Designing an antibody Fv against a bacterial acetyltransferase

A surface that mixes charged, polar and greasy side chains is awkward to bind, because covering it strips water from groups that need polar partners. The largely helical site on this bacterial acetyltransferase poses that problem. The structures and binding effects described here are predictions, and none is an experimental finding.

Target sequence: MNNSPTQPFPAPPALDPSHIAEATRQACIQAALTAFEDASMNGLCCEGAWESAVGAMQRLHLHEILRSVAPISAQ

Starting design: VH: QVQLQQSGAELARPGASVKLSCKASGYGARILTRNWVKQRTGQGLEWIGEIISVIDETYYNEKFKGKATLTADKSSSTAYMQLSSLTSEDSAVYFCTRFRPFSFTRDPSKDYWGQGTLVTVSA VL: QAVVTQESALTTSPGETVTLTCRSSTGAVEGIYYANWVQEKPDHLFTGLIGGNGKQLPGVPARFSGSLIGDKAALTITGAQTEDEAIYFCALGHLYSAVFGGGTKLTVL

Residues are numbered sequentially along each chain, without an antibody numbering scheme. Binder residues are marked VH or VL. Each variant is compared with the working design, the best one so far.

VH R100T + VL I32H is expected to hurt binding. In CDR-H3, VH R100 packs against and hydrogen-bonds to target T34 and forms a salt bridge with target E37, while VL I32 in CDR-L1 rests on target E64. Threonine lacks arginine's reach and charge, but the variant cannot be placed reliably and either change could be responsible. Neither is kept.

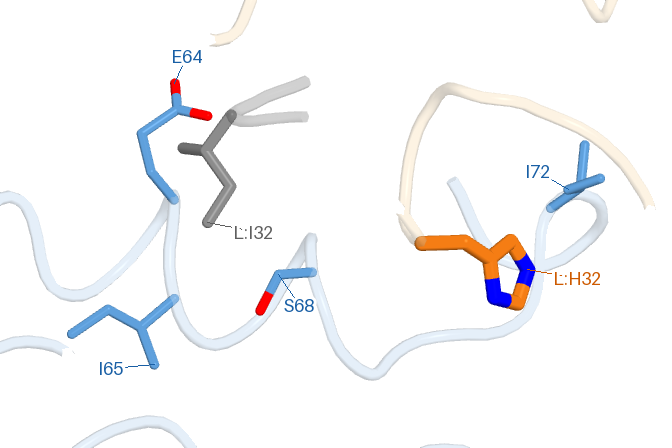
VL I32H near target E64, I65, S68 and I72, overlaid on the earlier pose, with the old side chain gray, the new one orange and the target blue. These views use one predicted model apiece and draw its polar contacts as dashes; only those that persist from model to model count as bonds in the text.

VH R98G is expected to hurt greatly and is discarded. This CDR-H3 arginine bridges target E37 and D38, neighboring acids on a helix. With glycine there is no dependable bound structure, plausibly because the acids lose a counter-charge.

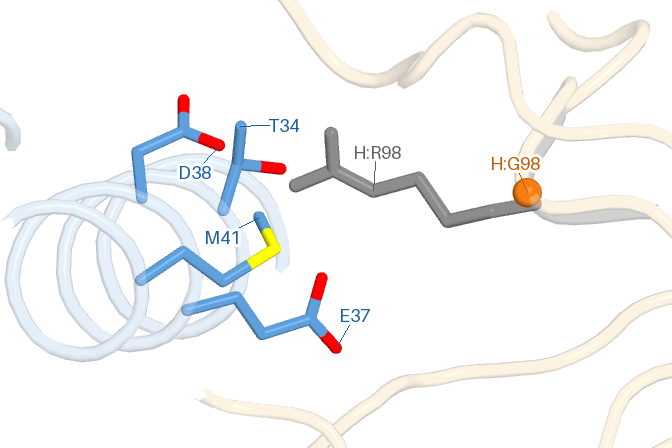
VH R98G on the earlier pose, with target T34, E37, D38 and M41.

VH G28T is also expected to hurt and is set aside. The CDR-H1 glycine only grazes target S40 and M41. A branched side chain might crowd them or restrict the loop's backbone, but the variant's placement is too uncertain to say.

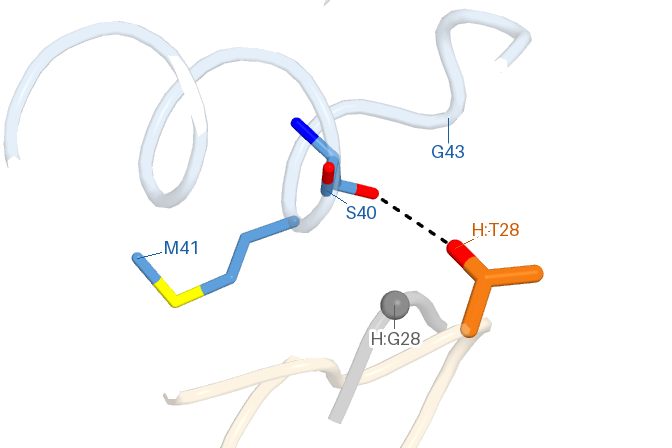
VH G28T beside target S40, M41 and G43.

For VH R98D + VH D107T, a large loss is expected, and neither change stays. Aspartate at 98 would face target E37 and D38 with a like charge, whereas VH D107 has no persistent contact to lose at this stage. No clear binding mode emerges, and position 98 is the likelier cause.

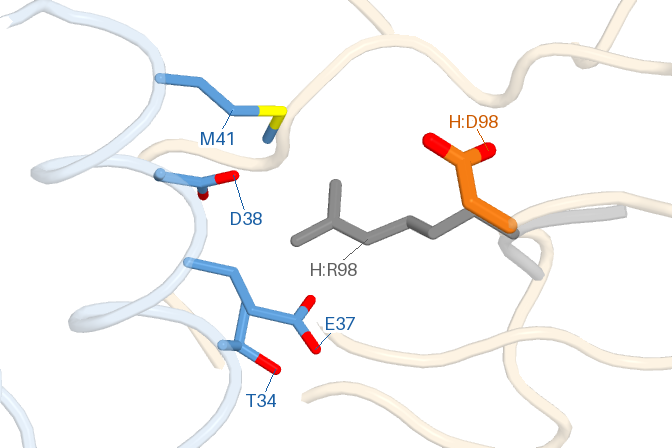
VH R98D superimposed on the earlier pose, near target T34, E37, D38 and M41.

VH R100K + VL I32A is expected to help and becomes the working design. Lysine, also long and positive, preserves the packing and hydrogen bond to target T34 and the salt bridge to target E37. Alanine gives up the contact with target E64, perhaps usefully withdrawing a greasy group from an acid. The gain cannot be assigned to either change alone.

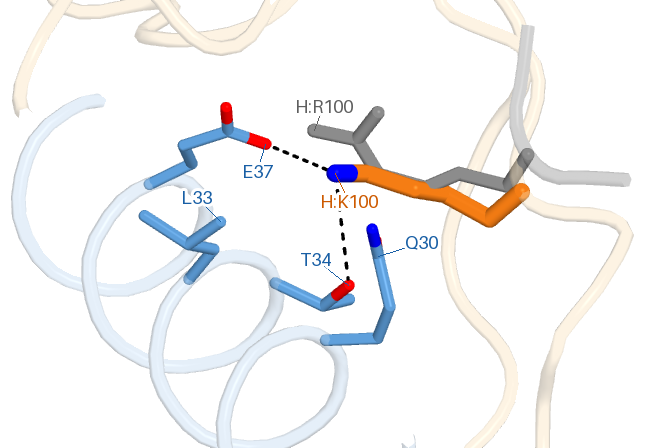
VH R100K with target Q30, L33, T34 and E37.

The pair VH Y27P + VH R98E is expected to hurt badly and is dropped. In the working design, VH Y27 of CDR-H1 lies against target M41, and VH R98 adds a hydrogen bond to the target T34 backbone to its salt bridges. The variant has no trustworthy placement. Charge reversal at 98 could suffice to explain this, though proline may contribute.

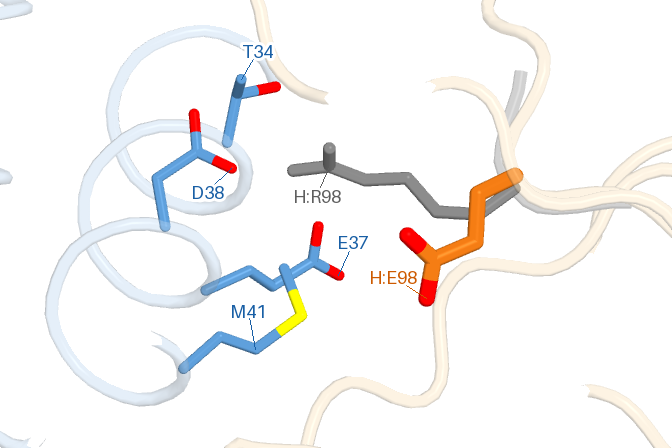
VH R98E laid onto the earlier pose, with target T34, E37, D38 and M41.

With VH K100N, the expected harm is large, so lysine stays. Asparagine can donate hydrogen bonds, but it is short and neutral and cannot replace the salt bridge to target E37. The model finds no convincing fit. Together with the threonine variant, this suggests that position 100 needs length and positive charge.

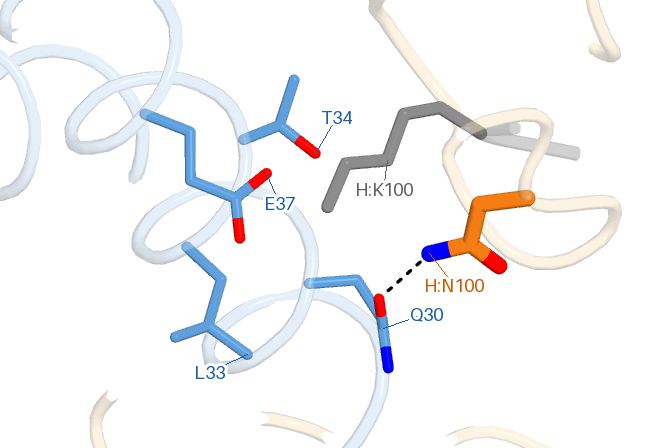
VH K100N near target Q30, L33, T34 and E37.

VH R106D + VL Y34F is expected to help, and both changes are carried forward. At CDR-H3 position 106, aspartate packs against and hydrogen-bonds to target H61, as arginine did. Neither aromatic residue at VL 34 makes lasting target contact. An acid may better suit a loop that also holds target R59, but the contacts do not explain the gain or divide the credit.

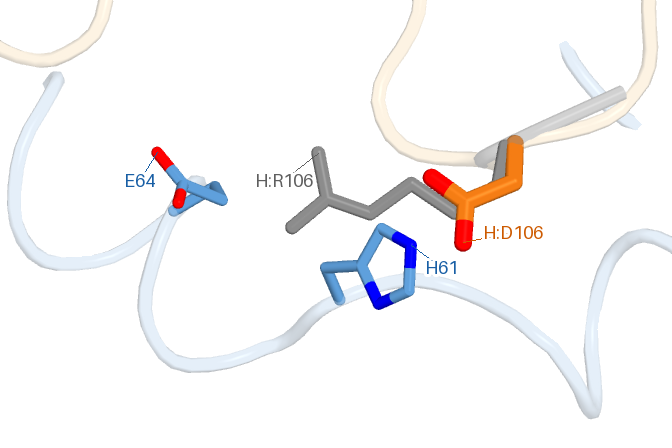
VH R106D with target H61 and E64.

VH F104A is expected to make little difference and is not adopted. The CDR-H3 phenylalanine packs against target A27, E64, I65 and S68. Alanine loses that packing but retains the main-chain hydrogen bond with target H61. The ring apparently contributes less than its contacts suggest.

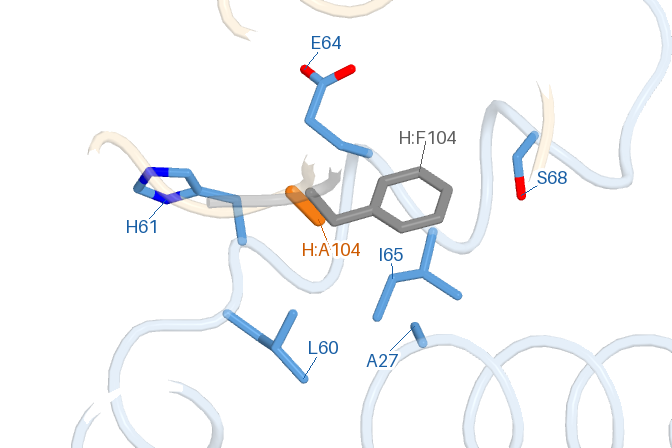
VH F104A among target A27, L60, H61, E64, I65 and S68.

VH F102R is expected to help and joins the working design. Both residues hydrogen-bond to target Q30 through the CDR-H3 backbone, and elsewhere VH R30 loses a hydrogen bond to the target S40 backbone. These contacts do not explain the benefit. Arginine may suit the polar surroundings better, although it forms no salt bridge.

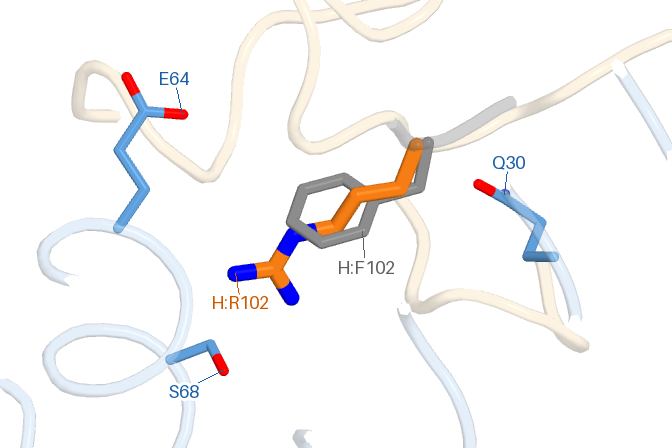
VH F102R near target Q30, E64 and S68.

Expected binding is about the same with VH L32M, so leucine remains. Both residues at this CDR-H1 position pack against target E37 and bond to it through the backbone. The more flexible methionine also reaches target F36, without evident benefit.

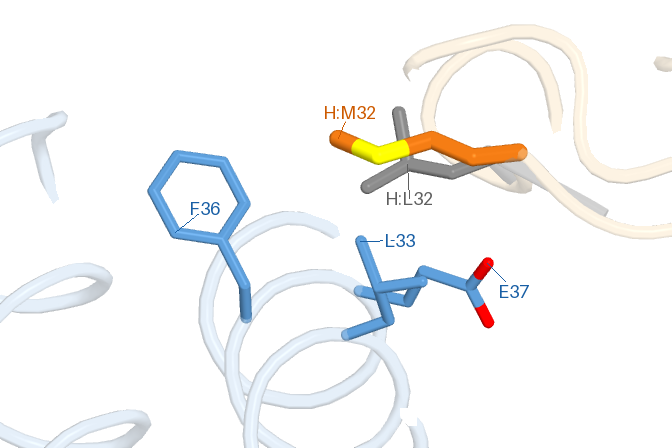
VH L32M beside target L33, F36 and E37.

VH T105G + VL H94R is expected to hurt and is discarded. The CDR-H3 threonine packs against target L60, whereas glycine only brushes L60 and H61. VL 94 in CDR-L3 has no steady contact in either form, but VL L95 loses its packing on target A27 and VL Y96 its hydrogen bond to the target Q26 backbone. Either loop could account for the loss.

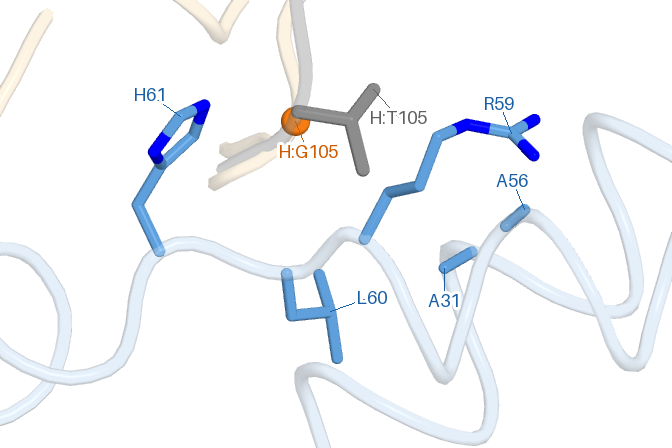
VH T105G with target A31, A56, R59, L60 and H61.

VL E30H leaves expected binding essentially unchanged and is not kept. The CDR-L1 glutamate has no stable contact, while histidine rests on target I72, and VL A32 now meets target S68. Extra packing at this edge seems to count for little.

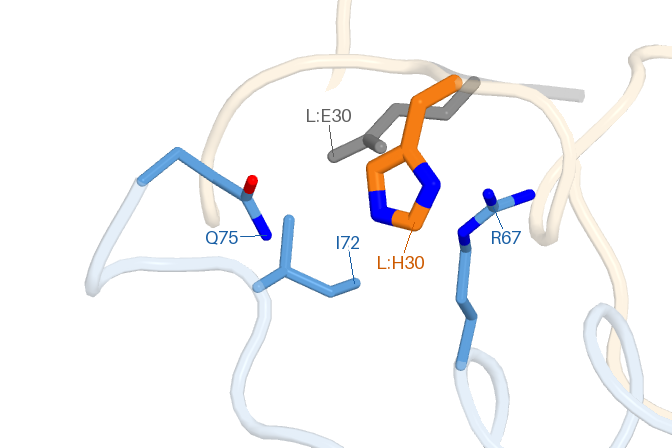
VL E30H near target R67, I72 and Q75.

The combination VH R102F + VL E30I is expected to hurt and is left behind. Phenylalanine packs against target Q30 in place of the backbone hydrogen bond, and isoleucine just skims target Q75. VH R30 regains its bond to target S40, while VL L95 moves from target Q26, A27 and Q30 to A23, and VL Y96 bonds to target E22. The result fits the earlier preference for arginine at 102, though isoleucine may share the blame.

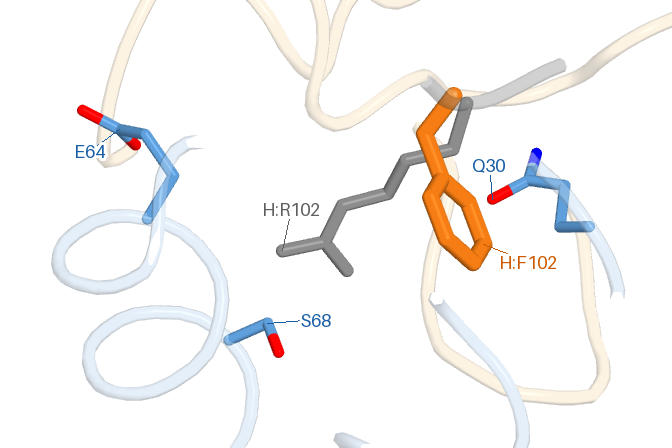
VH R102F with target Q30, E64 and S68.

A large loss is expected from VH R98W + VH F104G, and both are rejected. Tryptophan cannot form the salt bridges to target E37 and D38, and glycine removes the ring that lay against target A27, E64, I65 and S68. The bound arrangement is unresolved. Since alanine is tolerated at 104, suspicion falls on 98, although glycine could also loosen the loop.

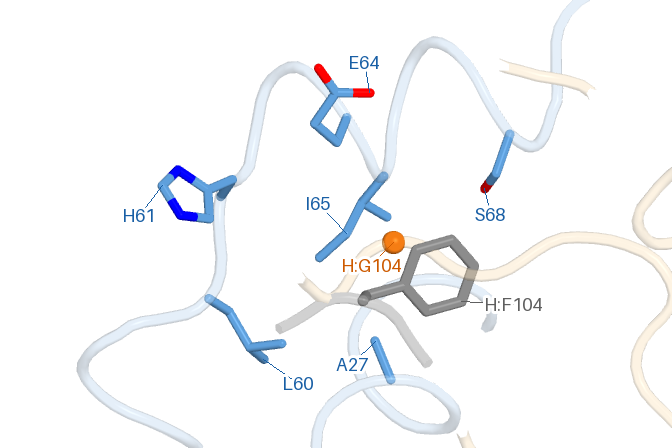
VH F104G near target A27, L60, H61, E64, I65 and S68.

VH R98F + VL E30T is expected to hurt severely and is not retained. Phenylalanine trades the salt bridges for packing on target M41, and threonine scarcely reaches target R67. VH K110 now pairs with target D38 and VH I55 meets target L33, but VH L32 loses packing on target E37, and the hydrogen bonds from VH S109 to target D38 and VL Y96 to target Q26 disappear. Neither aromatic packing nor a nearby lysine appears to replace VH R98.

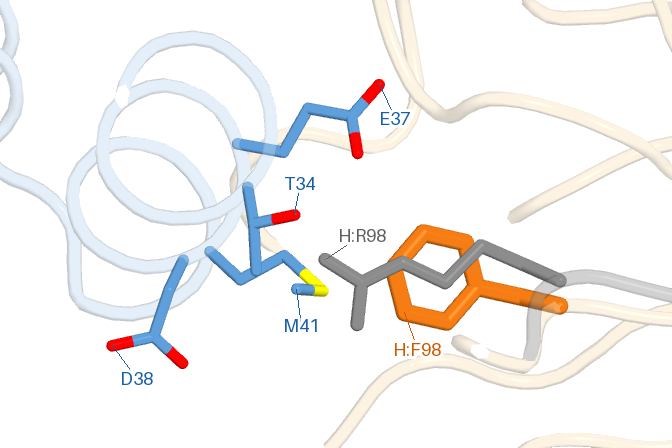
VH R98F with target T34, E37, D38 and M41.

VH R102F + VH S109T is expected to hurt, and the working design stands. Phenylalanine makes no sustained contact here, so the backbone bond to target Q30 is gone. At CDR-H3 position 109, threonine packs against target T34 instead of hydrogen-bonding to target D38 as serine does. Both losses may matter.

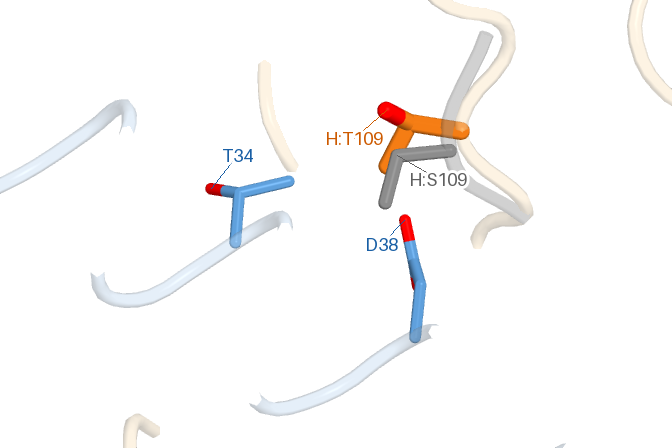
VH S109T beside target T34 and D38.

The best design overall carries VH R100K + VH F102R + VH R106D + VL I32A + VL Y34F. It is predicted to bind far better than the starting design, with moderate confidence in the modelled interface.

Final design: VH: QVQLQQSGAELARPGASVKLSCKASGYGARILTRNWVKQRTGQGLEWIGEIISVIDETYYNEKFKGKATLTADKSSSTAYMQLSSLTSEDSAVYFCTRFKPRSFTDDPSKDYWGQGTLVTVSA VL: QAVVTQESALTTSPGETVTLTCRSSTGAVEGAYFANWVQEKPDHLFTGLIGGNGKQLPGVPARFSGSLIGDKAALTITGAQTEDEAIYFCALGHLYSAVFGGGTKLTVL

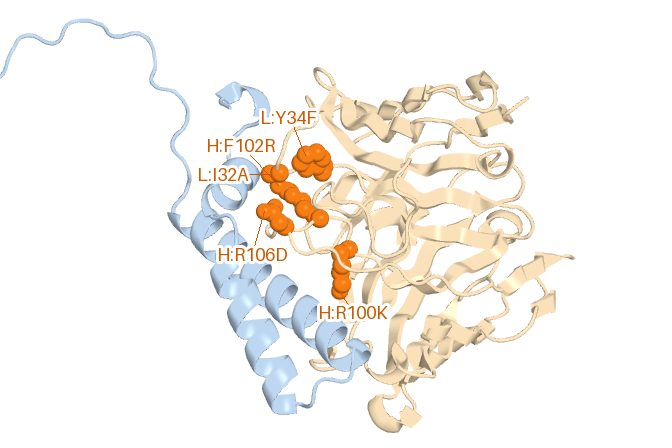
The final complex, with the target pale blue, the binder pale orange and side chains that differ from the start as orange spheres.

Above all, the predictions favor long, positive side chains facing target E37 and D38: arginine at VH 98 and lysine or arginine at VH 100. Hydrogen bonds from VH T33 and S109 accompany them. Arginine is also preferred to phenylalanine at VH 102, near target Q30. At the target's R59 to H61 stretch, the best model uses VH T105 for packing, VH D106 for a hydrogen bond and VH D107 for a salt bridge, though none is tested alone. VH Y27 covers target M41, and VL L95 and Y96 lie against target Q26.

VH 104 tolerates alanine, and extra packing from VH 32 or VL 30 brings no predicted gain. The predictions argue against threonine in place of VH G28, short neutral residues at VH 100 and, most consistently, glycine, acidic or aromatic replacements for VH R98.